Designing a minibinder against a DUF6273 domain-containing protein

This site on a DUF6273 domain-containing protein from Acholeplasmataceae mixes arginines and lysines with aromatic rings and asparagines. The chemical problem is to cover the rings while compensating the charged and polar groups for the water they lose. All structures and outcomes here are computed predictions, not measurements.

Target sequence: MKIGDLLLFGKYQFRVLEIDSNRALIITDEIIEKRPYHNTYESVTWETCDLRKYLNHEFYYTFTQEEQGRIIPVTNKNLNNPWYHTNGGNDTYDFIFLLDIFDVVCKYFGDSSKHLIRKSEKEKYWFAKRDENNINRLATYKGNNFWWWIRTPGRIPNTAVYIHGNPIGRVGINGNNVFFRTYTENRQGGIRPALWIKLD

Starting binder, 81 residues in three helices: GLTPAQRRESAAAYRRLKAQLESLARRARTGSPAQLRRIEAAIFGVQRQGNAQANDADLQKFPLVFDDAFDVVDEQTDRLR

A model of the two together, with the target as the first chain:
């Protein structure tokens, strides 16, 4: 097993993001579902949002008991929005979670932590740059590019940060509304669950 | 799938919301601190309306348009510091 490998776990294909001696961090290779971040338009954090509840209950219990035994729960720190300081909230104990802004910028997608520092003249280039890093953030739902949630709060606490689906995987640091009603169906953001699994 | 009429409605909604955001961004380029606060609130209002009216194909574009408008607000905010 190496970083970037694809593997089947449960009913989904995952990509390996990180390996330490006895565990691996995996994320679904594509968007597996579209859901709202929360079920009402209100201030939330990752701790209090309905998407976290769904991932750690209904979604978690779609794995077999043997698969659940391989999932390693972790304490996640929930960072503030690095530009606008919107409160990330309390640490959470998660079996299944979303990546945060540090993960999608610095840790797994090749950009440096100085992209999280808001400059006096905003570098539009790094957000809009058609480069390998922004392209690697792109994700698909049923073969089509689509945007996807991360667990970092947006510009205000009624929003959550997301990754653009078109034309590149730009970080949507202002956030998108945690909830809105569509006229035909719930067509909120894509989800790409992440989890730690035991290695033998 | 959406009907042809629903697709036309979504495309028209996208064009209207995009034009609103472009107007807000133009005003933000020379906005005072008070005007920028009002413009920011208005951008979030358009964002909520767009999310309610767009189909899947047009919804992919709305986050980009909203982020571009906020970029202009931030550029002017930085100039006023």
């Amino acid at each position: 097993m190496k970083i970037g490998d694809l593997l089947l776990f449960g009913k989904y294909q995952f990509r390996v993001l990180e390996i330490d001696s006895n565990r691996a961090l995996i994320i679904t290779d594509e968007i597996i579902e579209k859901r709202p971040y929360h079920n009402t338009y209100e201030s939330v954090t990752w701790e209090t949002c309905d998407l976290r509840k769904y991932l750690n209950h209904e979604f978690y219990y779609t794995f077999t008991q043997e698969e659940q035994g391989r999932i390693i729960p972790v304490t996640n720190k929930n960072l503030n929005n690095p530009w606008y300081h919107t409160n990330g909230g309390n640490d959470t104990y998660d079996f299944i979670f979303l990546l945060d802004i540090f993960d999608v910028v610095c840790k797994y997608f090749g950009d440096s932590s100085k992209h999280l520092i808001r400059k006096s003249e905003k570098e539009k280039y790094w957000f809009a740059k058609r480069d390998e890093n922004n392209i690697n953030r792109l994700a698909t739902y049923k073969g089509n590019n689509f945007w996807w949630w991360i667990r970092t709060p947006g510009r205000i606490p009624n929003t959550a940060v997301y990754i653009h689906g078109n034309p590149i995987g730009r970080v949507g640091i202002n956030g998108n509304n945690v909830f809105f009603r569509t006229y035909t169906e719930n067509r909120q953001g894509g989800i790409r669950p992440a989890l730690w699994i035991k290695l033998d | 799938g959406l009907t042809p009429a629903q697709r036309r409605e979504s495309a028209a909604a996208y064009r209207r919301l995009k034009a609103q955001l472009e107007s807000l961004a133009r005003r933000a380029r020379t906005g005072s601190p008070a005007q920028l606060r009002r413009i920011e609130a208005a951008i979030f209002g358009v964002q909520r309306q767009g999310n309610a009216q767009a189909n899947d194909a047009d919804l992919q574009k709305f986050p980009l348009v909203f982020d571009d408008a906020f970029d202009v607000v931030d550029e002017q905010t930085d100039r006023l510091r």

Every swap is in the binder, and each mutant is made from, and compared with, the best design so far.

Mutant 1. S10D/E40D changes a helix 1 serine with no steady target contact and shortens a helix 2 glutamate paired with target R155. The mutant ranks far lower. D40 keeps the salt bridge and D10 finds no partner, but binder L2 and Q6 lose their contacts, and binder D56 parts from target K34. Why these distant contacts go is unclear.

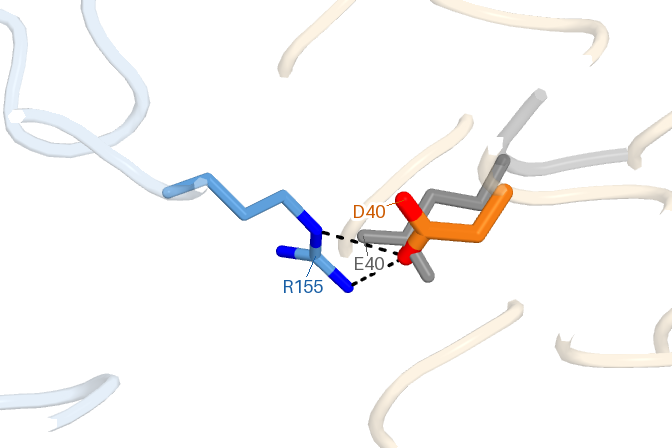
E40D beside target R155, with the old side chain gray, the new one orange and target residues blue. Throughout, dashed lines are the polar contacts of just the one model drawn; the discussion ignores those that don't recur across predictions.

Mutant 2. R48D/F70M replaces an arginine lying against target Y41 and a phenylalanine resting on target R155 and N174. The pair is predicted to impair binding severely. The binder cannot be placed reliably, so the effects of the charge reversal and the lost ring remain unresolved.

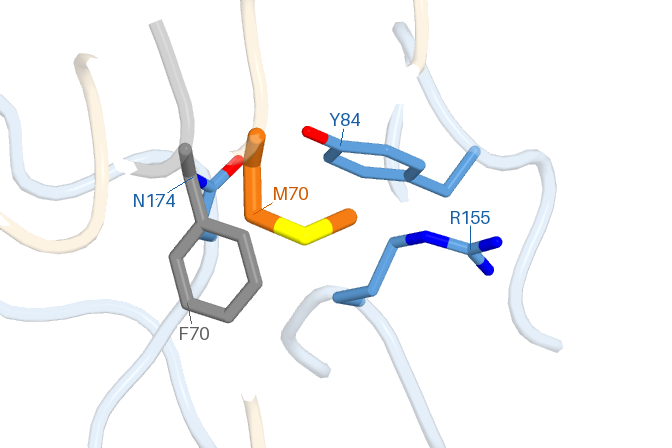
F70M with target Y84, R155 and N174.

Mutant 3. P63L/D67Q/F70Q/D74G rewrites helix 3. Besides F70, it replaces P63, which touches target Y162; D67, which hydrogen-bonds to target H164 and N174; and D74, which pairs with target R118 and R155. By the model, it is far less likely to bind. No dependable pose emerges, perhaps because two acids are removed from a basic surface.

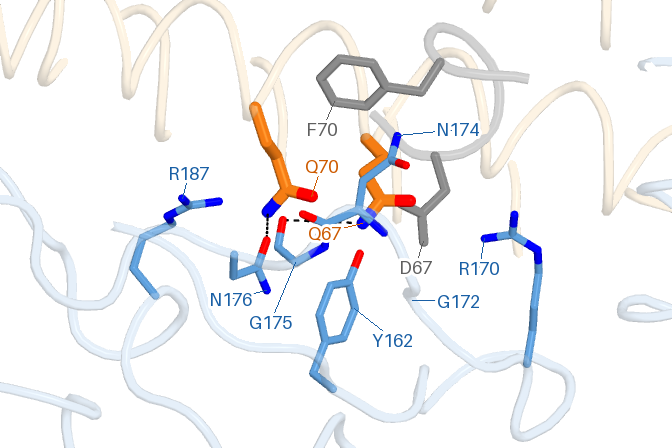
D67Q and F70Q with target residues including Y162, R170 and N174.

Mutant 4. D67I/D78H alters the aspartate at target H164 and N174, and another that forms a salt bridge with target R118. The result is a much poorer predicted binder, with uncertain placement. Isoleucine's side chain cannot hydrogen-bond and histidine is mostly neutral, so either swap could be costly.

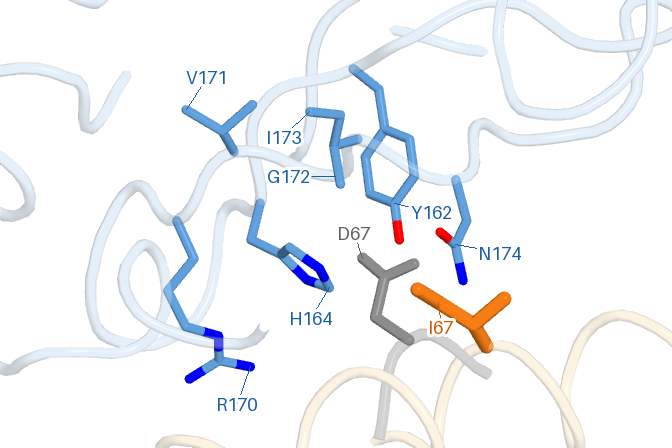
D67I among target Y162, H164, R170 and N174.

Mutant 5. D74W/T77Y puts two large rings on helix 3. Binder D74 hydrogen-bonds to target Y84 alongside its salt bridges, while T77 has no lasting contact. The swaps are predicted to be highly damaging. Without a trustworthy pose, lost charge and added bulk are only candidate explanations.

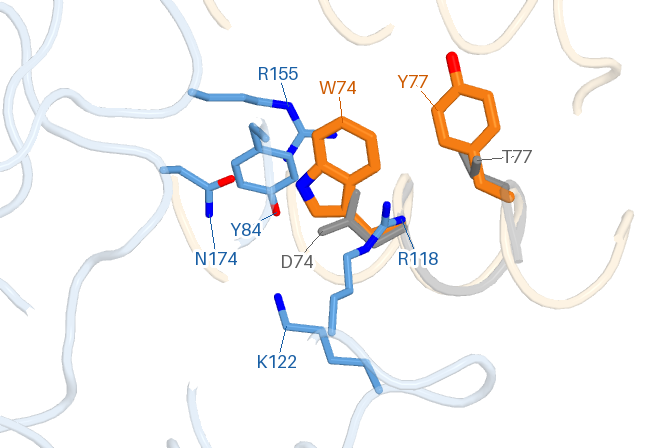
D74W and T77Y, laid onto the earlier design's pose, near target Y84, R118 and R155.

Mutant 6. Q53S/D67W/F70T/D71L changes D67 and F70 again, along with Q53, which grazes target Y183, and D71, which pairs with target R170. It ranks far lower, and its contacts cannot be assigned. Hydrophobic side chains in place of both acids probably suit that arginine's surroundings poorly.

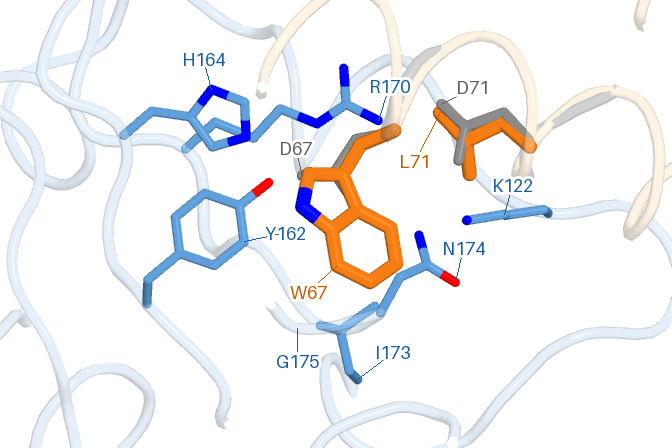
D67W and D71L, overlaid on the earlier pose, near target Y162, H164 and R170.

Mutant 7. In N51E/A52D/Q60V/F70S, the outgoing N51 rests on target F180, A52 skims target R181 to Y183, Q60 hydrogen-bonds to the backbone of target N145, and F70 covers target R155 and N174. Together the swaps are predicted to impair binding greatly. The pose is uncertain, and changes in charge, hydrogen bonding and packing could all contribute.

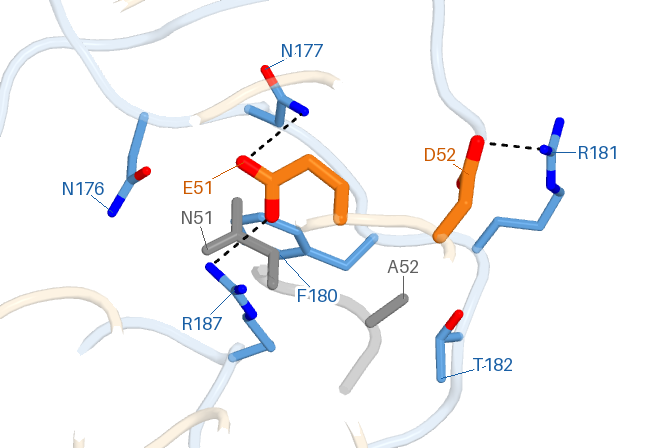
N51E and A52D with target N176, N177, F180 and R187.

Mutant 8. A54K/D67E places lysine at a loop position that brushes target Y183, and lengthens the acid at target H164 and N174. This is a far poorer predicted binder, with no reliable pose. Glutamate keeps the charge, so the reach of D67 may matter, although the lysine could also be responsible.

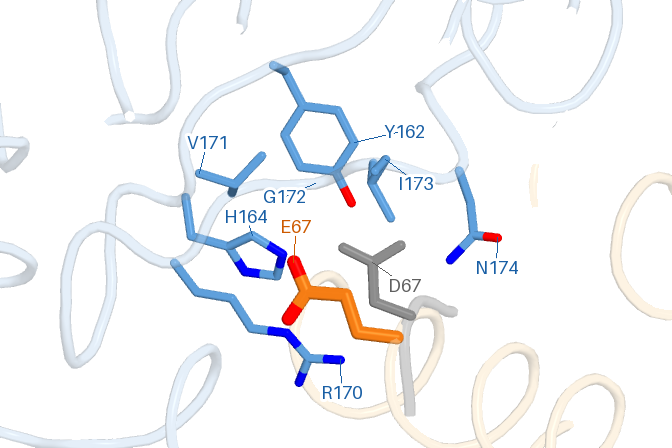
D67E, laid onto the earlier pose, with target Y162, H164, R170 and N174.

Mutant 9. L2F/Q6K/A52S/Q53M alters one edge of the interface, where binder L2 meets target T184, Q6 meets target Y183, and A52 and Q53 lightly touch the same stretch. The mutant ranks lower. F2 and K6 hold no steady contacts, S52 and M53 make only glancing ones, and binder D56 loses target K34. A loosened edge is the likely cost.

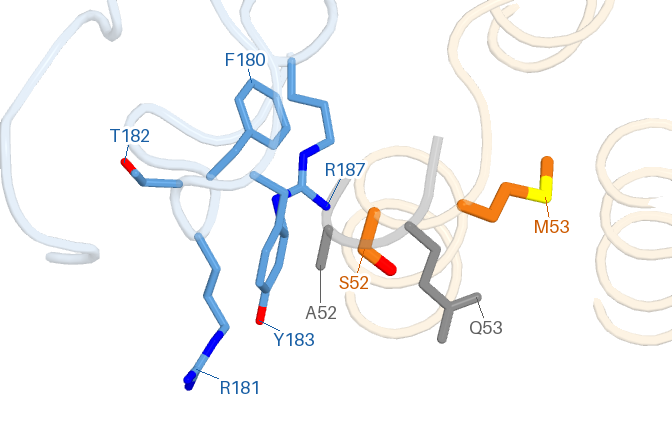
A52S and Q53M near target F180, Y183 and R187.

Mutant 10. D67Y/F70Y installs tyrosines at two positions that both contact target N174. By the model, binding becomes much less likely, and no clear pose is found. Trading a small acid for a ring is the more drastic change and the likelier cause, though neither swap is tested alone.

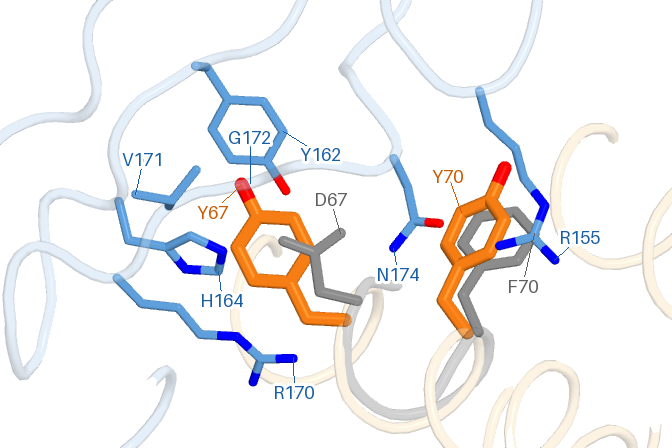
D67Y and F70Y, overlaid on the earlier pose, with target R155, H164 and N174.

Mutant 11. E40D/D67Y shortens the acid facing target R155 and replaces the one at target H164 and N174. The combination is predicted to be severely damaging and leaves the placement unresolved. Binder F70 is intact this time, but E40D also appears in mutant 1, so the tyrosine cannot take sole blame.

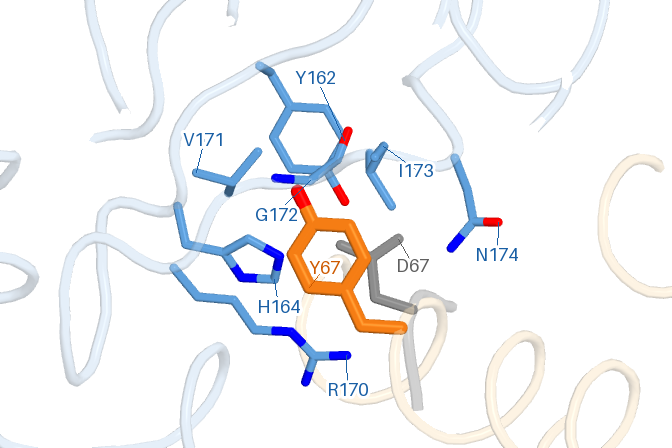
D67Y, laid onto the earlier pose, among target Y162, H164, R170 and N174.

Mutant 12. A52L/L64F/F70W/R81I enlarges the lightly engaged A52, the leucine against target H164 and the ring against target R155. It also removes a positive charge near target R118. The mutant ranks far lower. No interface can be read with confidence; crowding may outweigh any relief from charge repulsion.

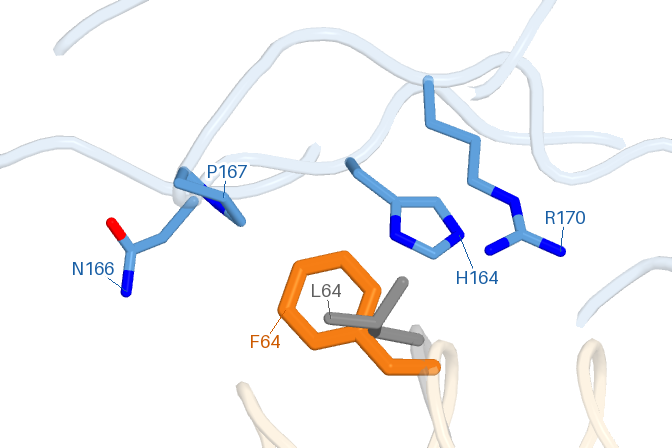
L64F with target H164, N166, P167 and R170.

Mutant 13. F44W/A54E enlarges a ring lying on target R155, I156 and T159, and replaces the alanine near target Y183 with an acid. It is a poorer predicted binder. W44 keeps the same partners and E54 reaches target T184, but the binder shifts, and its L2, Q6 and R48 lose their contacts. That movement seems to cost more than it gains.

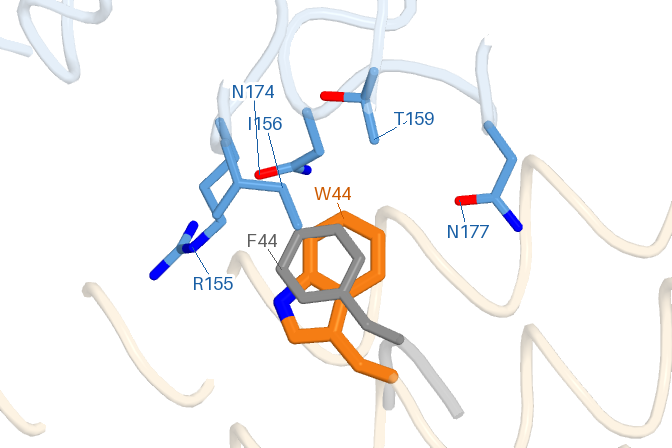
F44W against target R155, I156 and T159.

Mutant 14. A52R/P63M replaces the alanine skimming target R181 to Y183 and the helix 3 proline on target Y162. The pair is predicted to improve binding greatly, and both swaps are carried forward. M63 touches target W147 as well as Y162, and binder Q60 now lies against W147 and hydrogen-bonds to its backbone. R52 still makes only light contact. Methionine is therefore the likelier contributor, since it can fit between aromatic rings and favors a helix more than proline does, but its effect is not isolated.

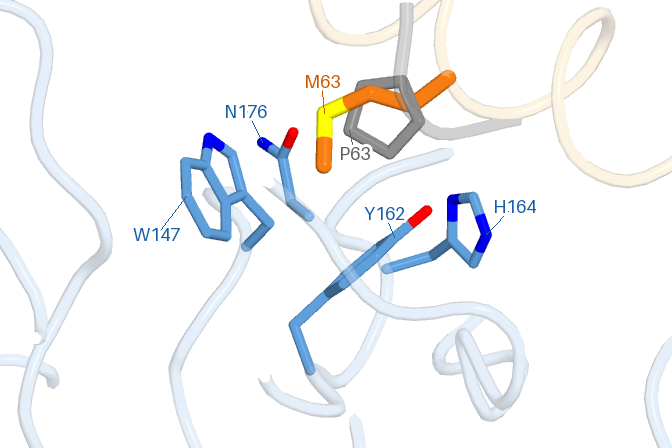
P63M with target W147, Y162, H164 and N176.

Mutant 15. L64T/D67S/D74W/E75H changes helix 3. In the best design so far, L64 touches target H164, D67 hydrogen-bonds to target Y162, H164 and N174, D74 engages target Y84, R118 and R155, and E75 sits near target E121. The mutant is far less likely to bind, by the model. T64 hydrogen-bonds to the backbone of target N166, H75 to target E121, and W74 lies on target W83 and Y84. However, S67 keeps only the bond to H164, and the salt bridge from position 74 is gone. These losses probably dominate.

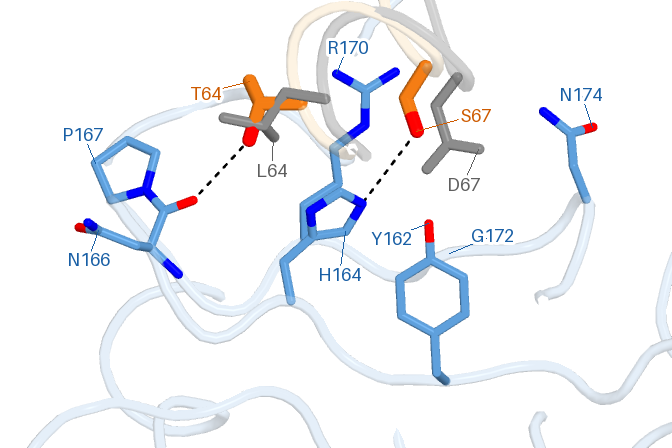
D67S and L64T with target Y162, H164, N166 and N174.

Mutant 16. E9R/F44L/A54L/F70M changes E9 and A54, now both without steady contacts, plus F44 on target R155 and I156 and F70 on target R155 and N174. The set is predicted to be advantageous, and all four swaps are kept. L44 retains I156, M70 retains both partners, and R9 stays unengaged. The backbones of binder L54 and N51 gain hydrogen bonds to target R187, and binder R48 reaches target F180, suggesting that helix 2 and its loop sit more snugly. Finding F70M here casts suspicion on R48D in mutant 2, although the backgrounds differ.

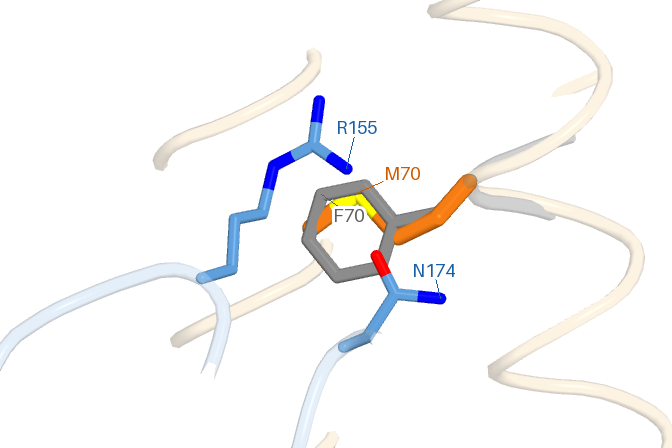
F70M beside target R155 and N174.

Mutant 17. E40K/G50Q/D67S/D68S reverses the charge facing target R155, adds a side chain near target R187, and replaces both the hydrogen-bonding D67 and D68, which pairs with target R170. It ranks far lower. K40 and S68 form no salt bridges, Q50 only brushes the target, and S67 again bonds to target H164 alone. Weaker charge pairing and fewer hydrogen bonds are plausible causes.

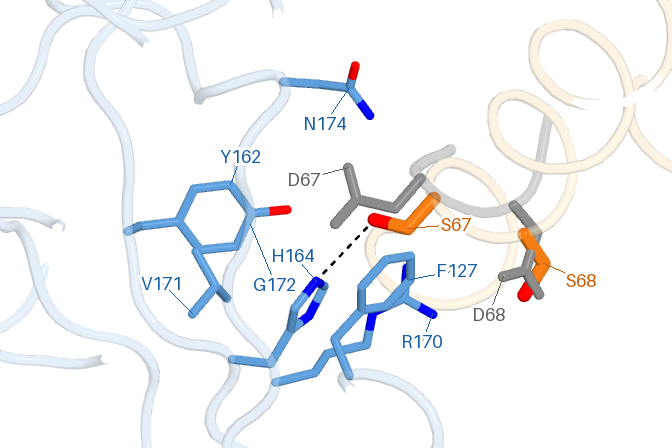
D67S and D68S with target Y162, H164, R170 and N174.

The best design overall is mutant 16, which carries E9R/F44L/A52R/A54L/P63M/F70M and is a far better predicted binder than the start.

Final sequence: GLTPAQRRRSAAAYRRLKAQLESLARRARTGSPAQLRRIEAAILGVQRQGNRQLNDADLQKFMLVFDDAMDVVDEQTDRLR

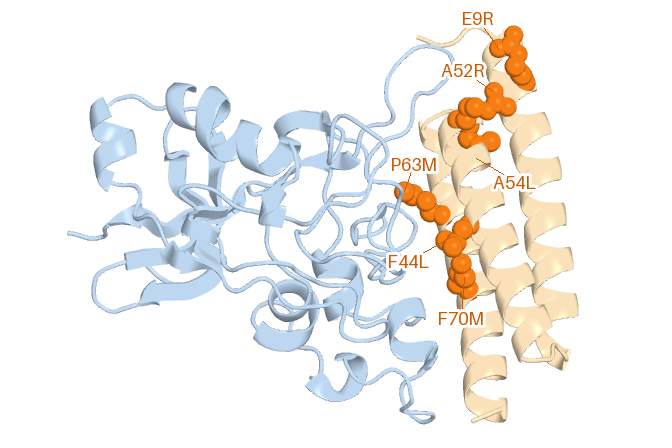
The final complex, with the target pale blue, the binder pale orange and side chains that differ from the start as orange spheres.

The predictions favor a binder that meets the target's basic residues with acids: E40 and D74 at target R155, D56 at target K34 and R187, D68 and D71 at target R170, and D78 at target R118. They also favor aspartate at binder position 67, hydrogen-bonded to target Y162, H164 and N174. Every mutant that replaces it ranks far lower, even with glutamate, though each carries other swaps too.

Between the charges, the favored design uses flexible nonpolar side chains: M63 against target W147 and Y162, L64 against target H164 and P167, M70 against target R155 and N174, and L44 against target I156. Binder Q47, N51 and Q60 add hydrogen bonds through their amides, while R48 and R52 lie against target aromatic rings. The predictions argue against stripping the interface acids or introducing larger aromatic side chains, since every mutant that does either is a poorer predicted binder.